A phenylalanine in a loop of the target, an excisionase family DNA binding domain-containing protein, was the most distinctive residue of this site. It shared the loop with a serine, a proline and an arginine, next to a stretch of strand.

Target sequence: MFFTHPGLTRRQVKEICAKFQCSQNEFVARRFEDGFLVSLRNKEYRVKFSPGRFSQIVFVKEVVRVTSNRKQGRR

Starting binder, an 85-residue minibinder: QNQQEEQELRRELRAFMEHVMALFQKTGSSKAQKMFQQAQRQYDALKAGELSEKEMEDFLDTLVELARAIYQELDEMEEQQQQQQ

Predicted structure:
């Protein structure tokens, strides 16, 4: 019914939406190291935030992984 | 007025600067040296109670730019170790 993003504040969700020009329903996120892995439009990104309530995105990098859906690979 | 919000900003700036100091140490030799020196001066002024609210917002902007530069440098170091083997 409603999308939630455990571990992200409202500000952090807003920052992701603005950075990727998406709605909050278009991505999922999970914690990874000192940031998050954000899955959006069949791509995955490492995203890190400044600490505290005034969080801003300070790092974004697309993860190129073997788990991308290539022709030869299911696994 | 937002005295509670100002106190929260001061606390968050301290935490952010401490975080950035730890990150800067990891680079060993950082291209962000001048920005780090600027942030240190702003941090000293913050501890002395000498920053206005506007100046605290400017310090936050400096810390964001500095964090971005340091994280980029750390990522380049990590990629070189993995890709240049």
């Amino acid at each position: 019914m409603f999308f939630t993003h455990p571990g992200l504040t409202r500000r952090q969700v807003k920052e992701i939406c603005a950075k990727f020009q998406c709605s909050q329903n278009e991505f999922v996120a999970r914690r990874f190291e000192d940031g998050f892995l954000v899955s959006l439009r069949n791509k995955e990104y490492r995203v890190k935030f400044s600490p505290g309530r005034f969080s801003q995105i300070v790092f974004v990098k697309e993860v190129v992984r073997v788990t991308s859906n290539r022709k030869q690979g299911r696994r | 007025q937002n005295q509670q919000e100002e106190q929260e900003l001061r606390r968050e700036l301290r935490a952010f600067m401490e975080h950035v100091m730890a990150l800067f140490q990891k680079t060993g030799s950082s291209k962000a040296q001048k920005m780090f020196q600027q942030a240190q001066r702003q941090y000293d002024a913050l501890k002395a109670g000498e920053l206005s609210e506007k100046e605290m917002e400017d310090f936050l902007d400096t810390l964001v730019e500095l964090a971005r530069a340091i994280y980029q440098e750390l990522d380049e170091m990590e990629e070189q170790q993995q890709q240049q083997q």

All structures here were computed, and whether a change helped or hurt binding was a prediction that no measurement confirmed.

At the start, binder helix 1 lay against the target loop, around S50, P51, G52, R53 and F54. Helix 3 ran past the target's Q56 and I57 to the strand residues K48, V58, F59 and K61. Each variant was compared with the current lead, initially this design.

The first replacement, E8D, shortened a helix 1 glutamate that formed a salt bridge with the target's R53. Predicted affinity held about level, and the lead stayed. Aspartate made the same bridge, so either acid apparently sufficed.

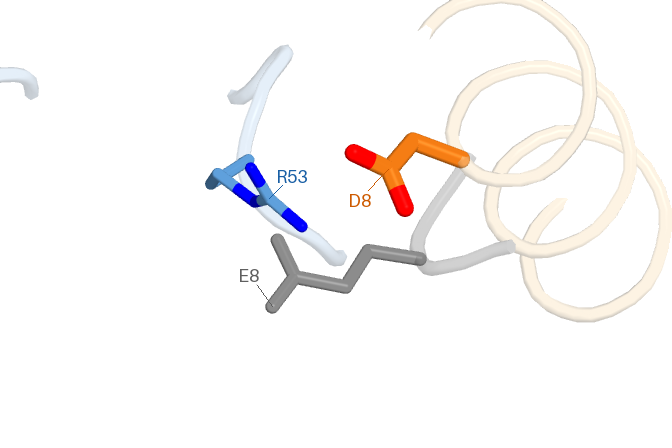
E8D beside target R53, with the old side chain gray, the new one orange and target residues blue. The close-ups each come from a single predicted structure, whose polar contacts are dashed; a bond that most other predictions lack is treated as absent in the text.

L60Y replaced a helix 3 leucine that only grazed the target's F54. The variant ranked better and became the current lead. The tyrosine packed against F54 and hydrogen-bonded to the target's S50 and the backbone of P51 and F54. Anchoring the loop this way probably outweighed two losses, binder E12's contact with F54 and H19's with P51.

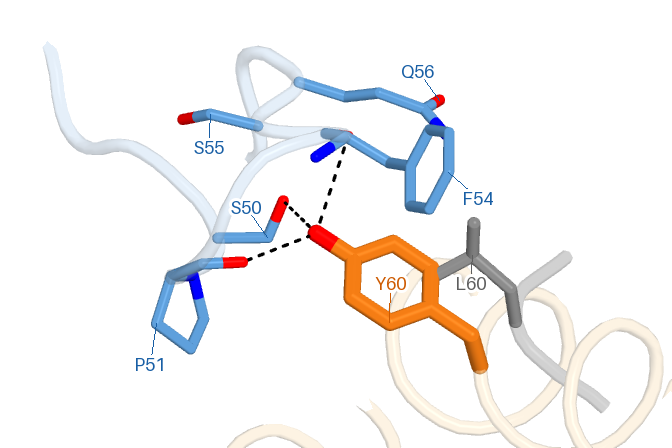
L60Y with target S50, P51, F54, S55 and Q56.

Q7R and A15V in helix 1 came together with E57M in helix 3, all at positions without steady target contact. Predicted affinity rose, and all three were carried forward. Only M57 gained a contact, against the target's F54. A flexible nonpolar chain plausibly suited that ring better than a carboxylate, though no replacement could be credited individually.

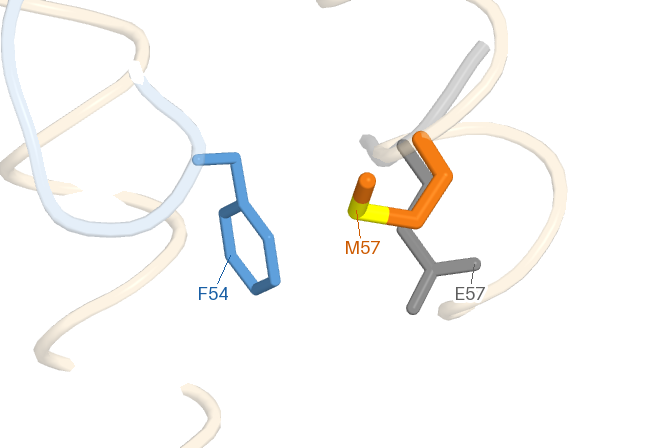
E57M with target F54.

The next variant combined F16T, Y71A and D75Y. Binder F16 had rested on the target's S50 and P51; Y71 had hydrogen-bonded to D34 and lain across K48, V58 and F59; D75 had touched F59 and paired with K61. It ranked far worse and was dropped. No reliable binding pose emerged, perhaps because both helices lost support at once, but the blame could not be divided.

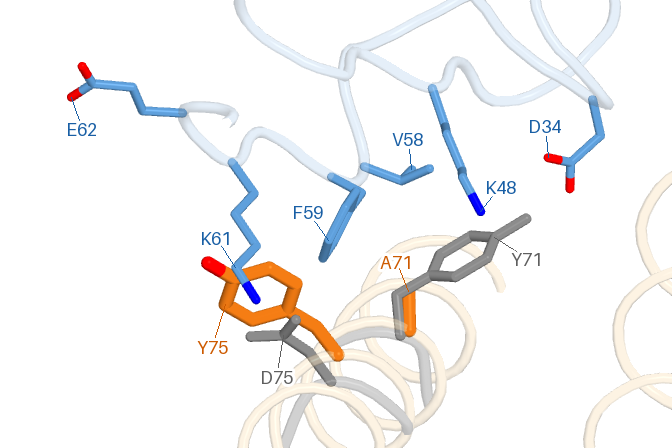
Y71A and D75Y laid onto the earlier design's pose, with target D34, K48, V58, F59 and K61.

H19L changed a helix 1 histidine that by now had no steady contact with the target. This was expected to enhance affinity, and the variant took over as the current lead. Leucine only brushed the target's P51. A nonpolar neighbor may have suited the proline, but so light a contact explained little.

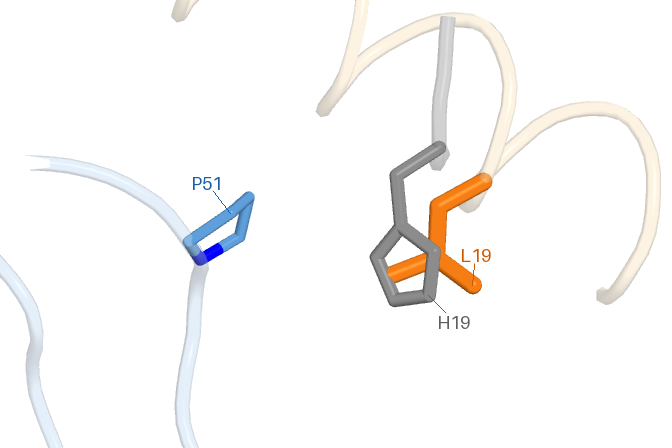
H19L with target P51.

Y60T put a small, branched side chain in place of the binder tyrosine bonded to the target's S50, P51 and F54. Predicted affinity fell, so tyrosine stayed. Threonine merely grazed the target's Q56, its hydroxyl presumably on too short a side chain to reach the same partners.

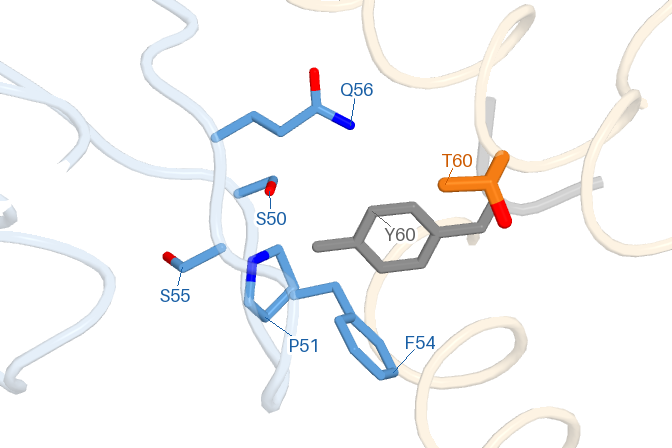
Y60T with target S50, P51, F54, S55 and Q56.

L9I, Y60F and D75H were then tried together. Binder L9 had leaned on the target's F54, Y60 had held the loop, and D75 had contacted F59 and K61. The combination was expected to reduce affinity sharply and was discarded. I9 made no steady contact, F60 lay against the target's Q56 without hydrogen bonds, and H75 still touched F59 and K61 but formed no salt bridge. Binder M57 also left F54, and E79 lost its bridge to K61. The damage was probably shared.

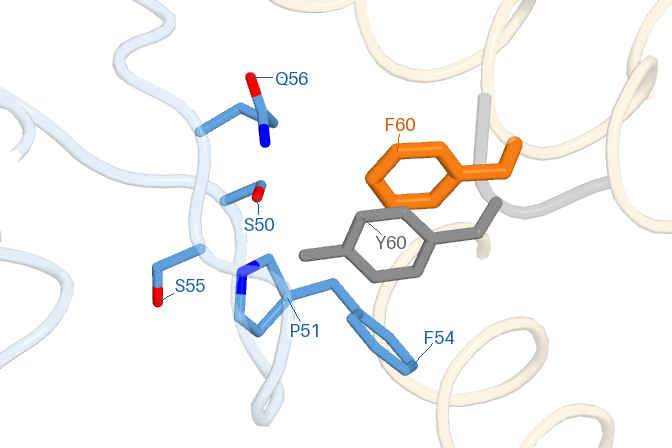
Y60F with target S50, P51, F54, S55 and Q56.

Q81R added a positive charge near the end of helix 3, where the glutamine had no steady target contact. The ranking was essentially unchanged, as was the lead. Arginine found no partner either, consistent with a position outside the interface.

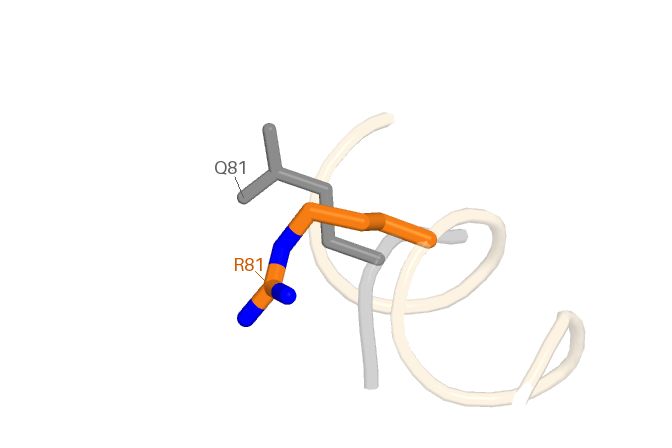
Q81R, with no target residue near enough to be drawn.

M57W enlarged the binder methionine lying against the target's F54. This variant ranked worse and was set aside. Tryptophan still met F54, and binder E12 and L19 gained packing on F54 and P51. However, binder E5 lost a backbone hydrogen bond to the target's R53, E12 its salt bridge to R53, and Y60 its bond to the P51 backbone. The bulky indole may have nudged the loop out of register.

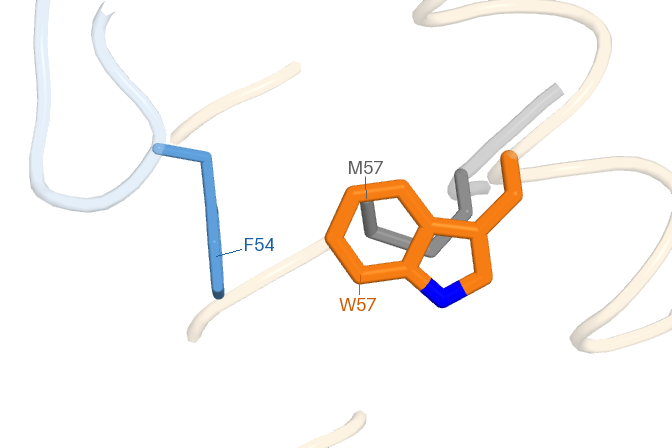
M57W with target F54.

F16A removed the helix 1 ring that covered the target's S50 and P51. Predicted affinity fell steeply, and phenylalanine was retained. Alanine scarcely reached P51, and binder E5 lost its bond to R53. Aromatic rings stack well on proline, and a methyl group probably could not replace that surface.

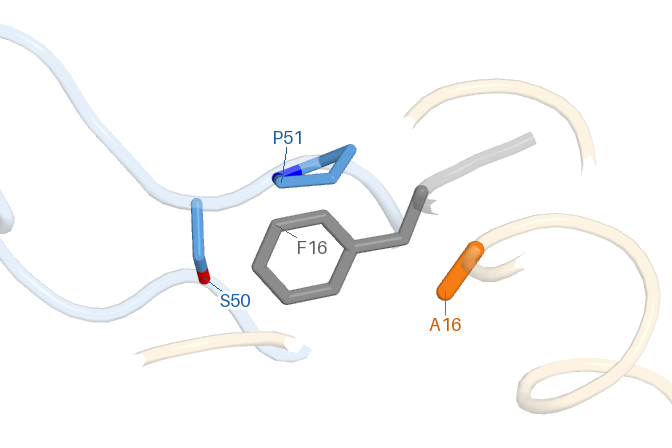
F16A with target S50 and P51.

Another variant joined E5W, F16M and D61Y. Binder E5 had made the backbone hydrogen bond with the target's R53, F16 had covered S50 and P51, and D61 had lightly touched Q56. It ranked far worse and went no further. W5 met the target's F54, M16 contacted S50 but not P51, and Y61 still only grazed Q56. The E12 bridge to R53 and the Y60 bond to P51 also disappeared. Losing the ring at 16 was a plausible cause, though not isolated here.

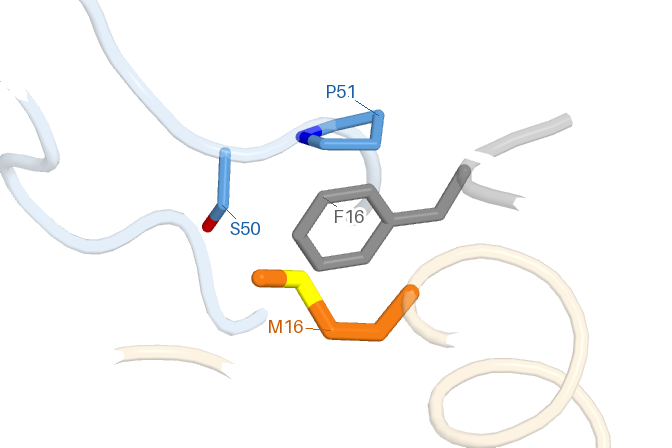
F16M with target S50 and P51.

E8D was tried again on the current lead, where the glutamate now only skimmed the target's R53. Predicted affinity hardly moved, and E8 remained. Aspartate's contact was just as faint; with binder E12 now pairing with R53, position 8 seemed to matter little.

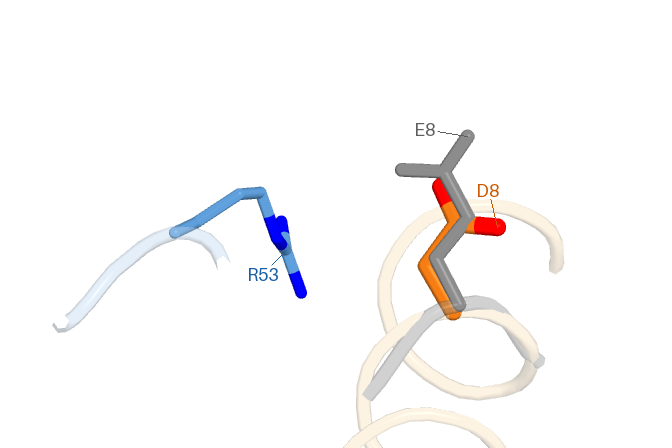
E8D with target R53.

V64E placed an acid where a helix 3 valine sat against the target's Q56. The replacement was expected to reduce affinity greatly and was not kept. Glutamate hydrogen-bonded to the target's S50 and packed against Q56 and V58, but those added contacts likely could not pay for stripping water from a charge with no opposite charge to meet it.

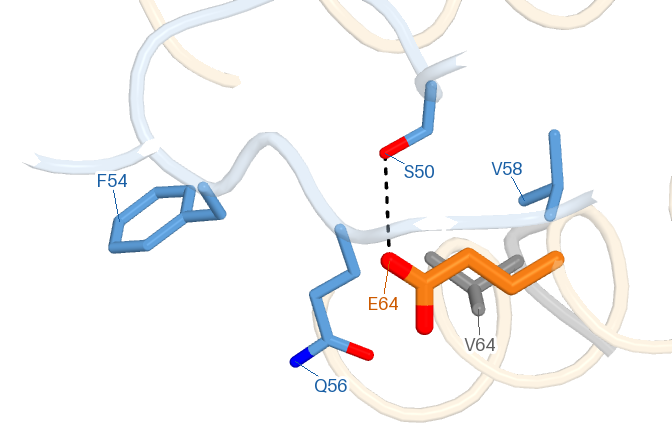
V64E with target S50, F54, Q56 and V58.

Y60F, now on its own, removed just the hydroxyl from the binder tyrosine that gripped the target's S50, P51 and F54. It ranked worse, leaving the lead unchanged. The ring still lay against F54 and also met Q56, but its hydrogen bonds were gone, along with the binder's E5 contact with R53 and M57 contact with F54. Together with the threonine result, this suggested that the position needed both the ring's reach and the hydroxyl at its tip.

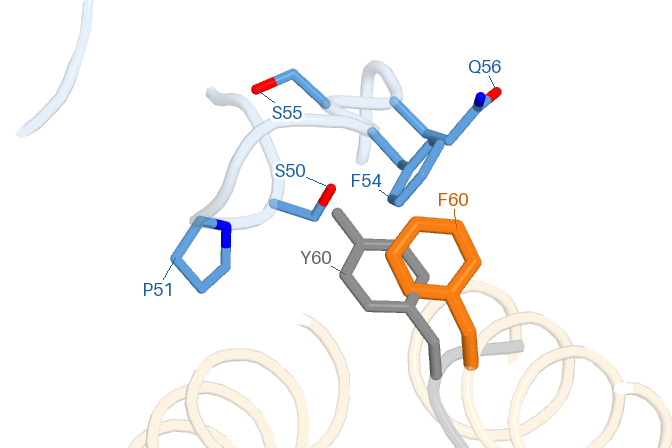
Y60F with target S50, P51, F54, S55 and Q56.

F16N offered a small amide in place of the binder ring on the target's S50 and P51. Predicted affinity fell a long way, and F16 stayed. Asparagine touched P51 and hydrogen-bonded to its backbone, yet binder E5 and E12 lost their polar links to R53, and L9 left F54. As with alanine, the missing ring seemed to loosen helix 1 along the loop.

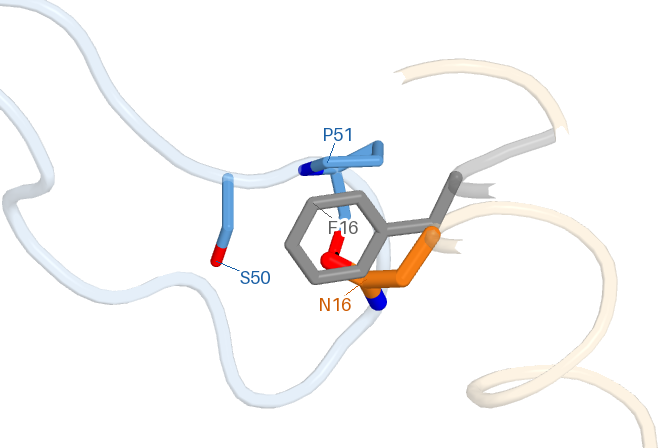
F16N with target S50 and P51.

E79Q neutralized a helix 3 glutamate that formed a salt bridge with the target's K61. The variant ranked about level and was not adopted. Glutamine made only glancing contact with K61. The lost bridge apparently contributed little, perhaps because binder D75 also paired with that lysine.

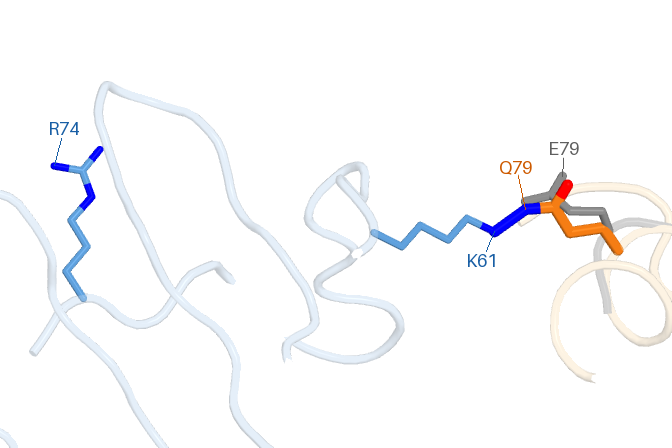
E79Q with target K61 and R74.

The best design overall carried Q7R, A15V, H19L, E57M and L60Y. It ranked far better than the start, with a confidently predicted interface.

Final sequence: QNQQEERELRRELRVFMELVMALFQKTGSSKAQKMFQQAQRQYDALKAGELSEKEMMDFYDTLVELARAIYQELDEMEEQQQQQQ

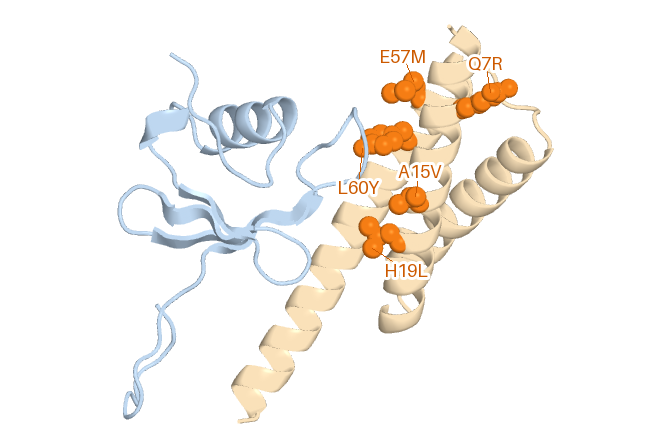
The whole final complex, with the target pale blue, the binder pale orange and side chains that differ from the start as orange spheres.

The predictions favored a binder that held the target's S50 to F54 loop from both helices. The clearest preferences were phenylalanine at binder position 16, over S50 and P51, and tyrosine at 60, packing on F54 while hydrogen-bonding to the loop. They also favored methionine over tryptophan at 57, valine over glutamate at 64, and leucine over histidine at 19. In the final model, binder L9 flanked F54, V15 touched P51, and E5 and E12 engaged R53.

Along the target's strands, binder A67, R68 and Y71 covered V58, with R68 also bonding to the I57 backbone and Y71 reaching K48 and F59. The binder acids D75 and E79 met K61, and E78 met R46. Of these positions only 79 was changed alone, and it tolerated glutamine, much as 8 tolerated aspartate and 81 arginine. The changes to avoid, by these predictions, were removing the ring at 16, removing the ring or hydroxyl at 60, adding bulk at 57 and placing an acid at 64, even when the new side chain offered a hydrogen bond of its own.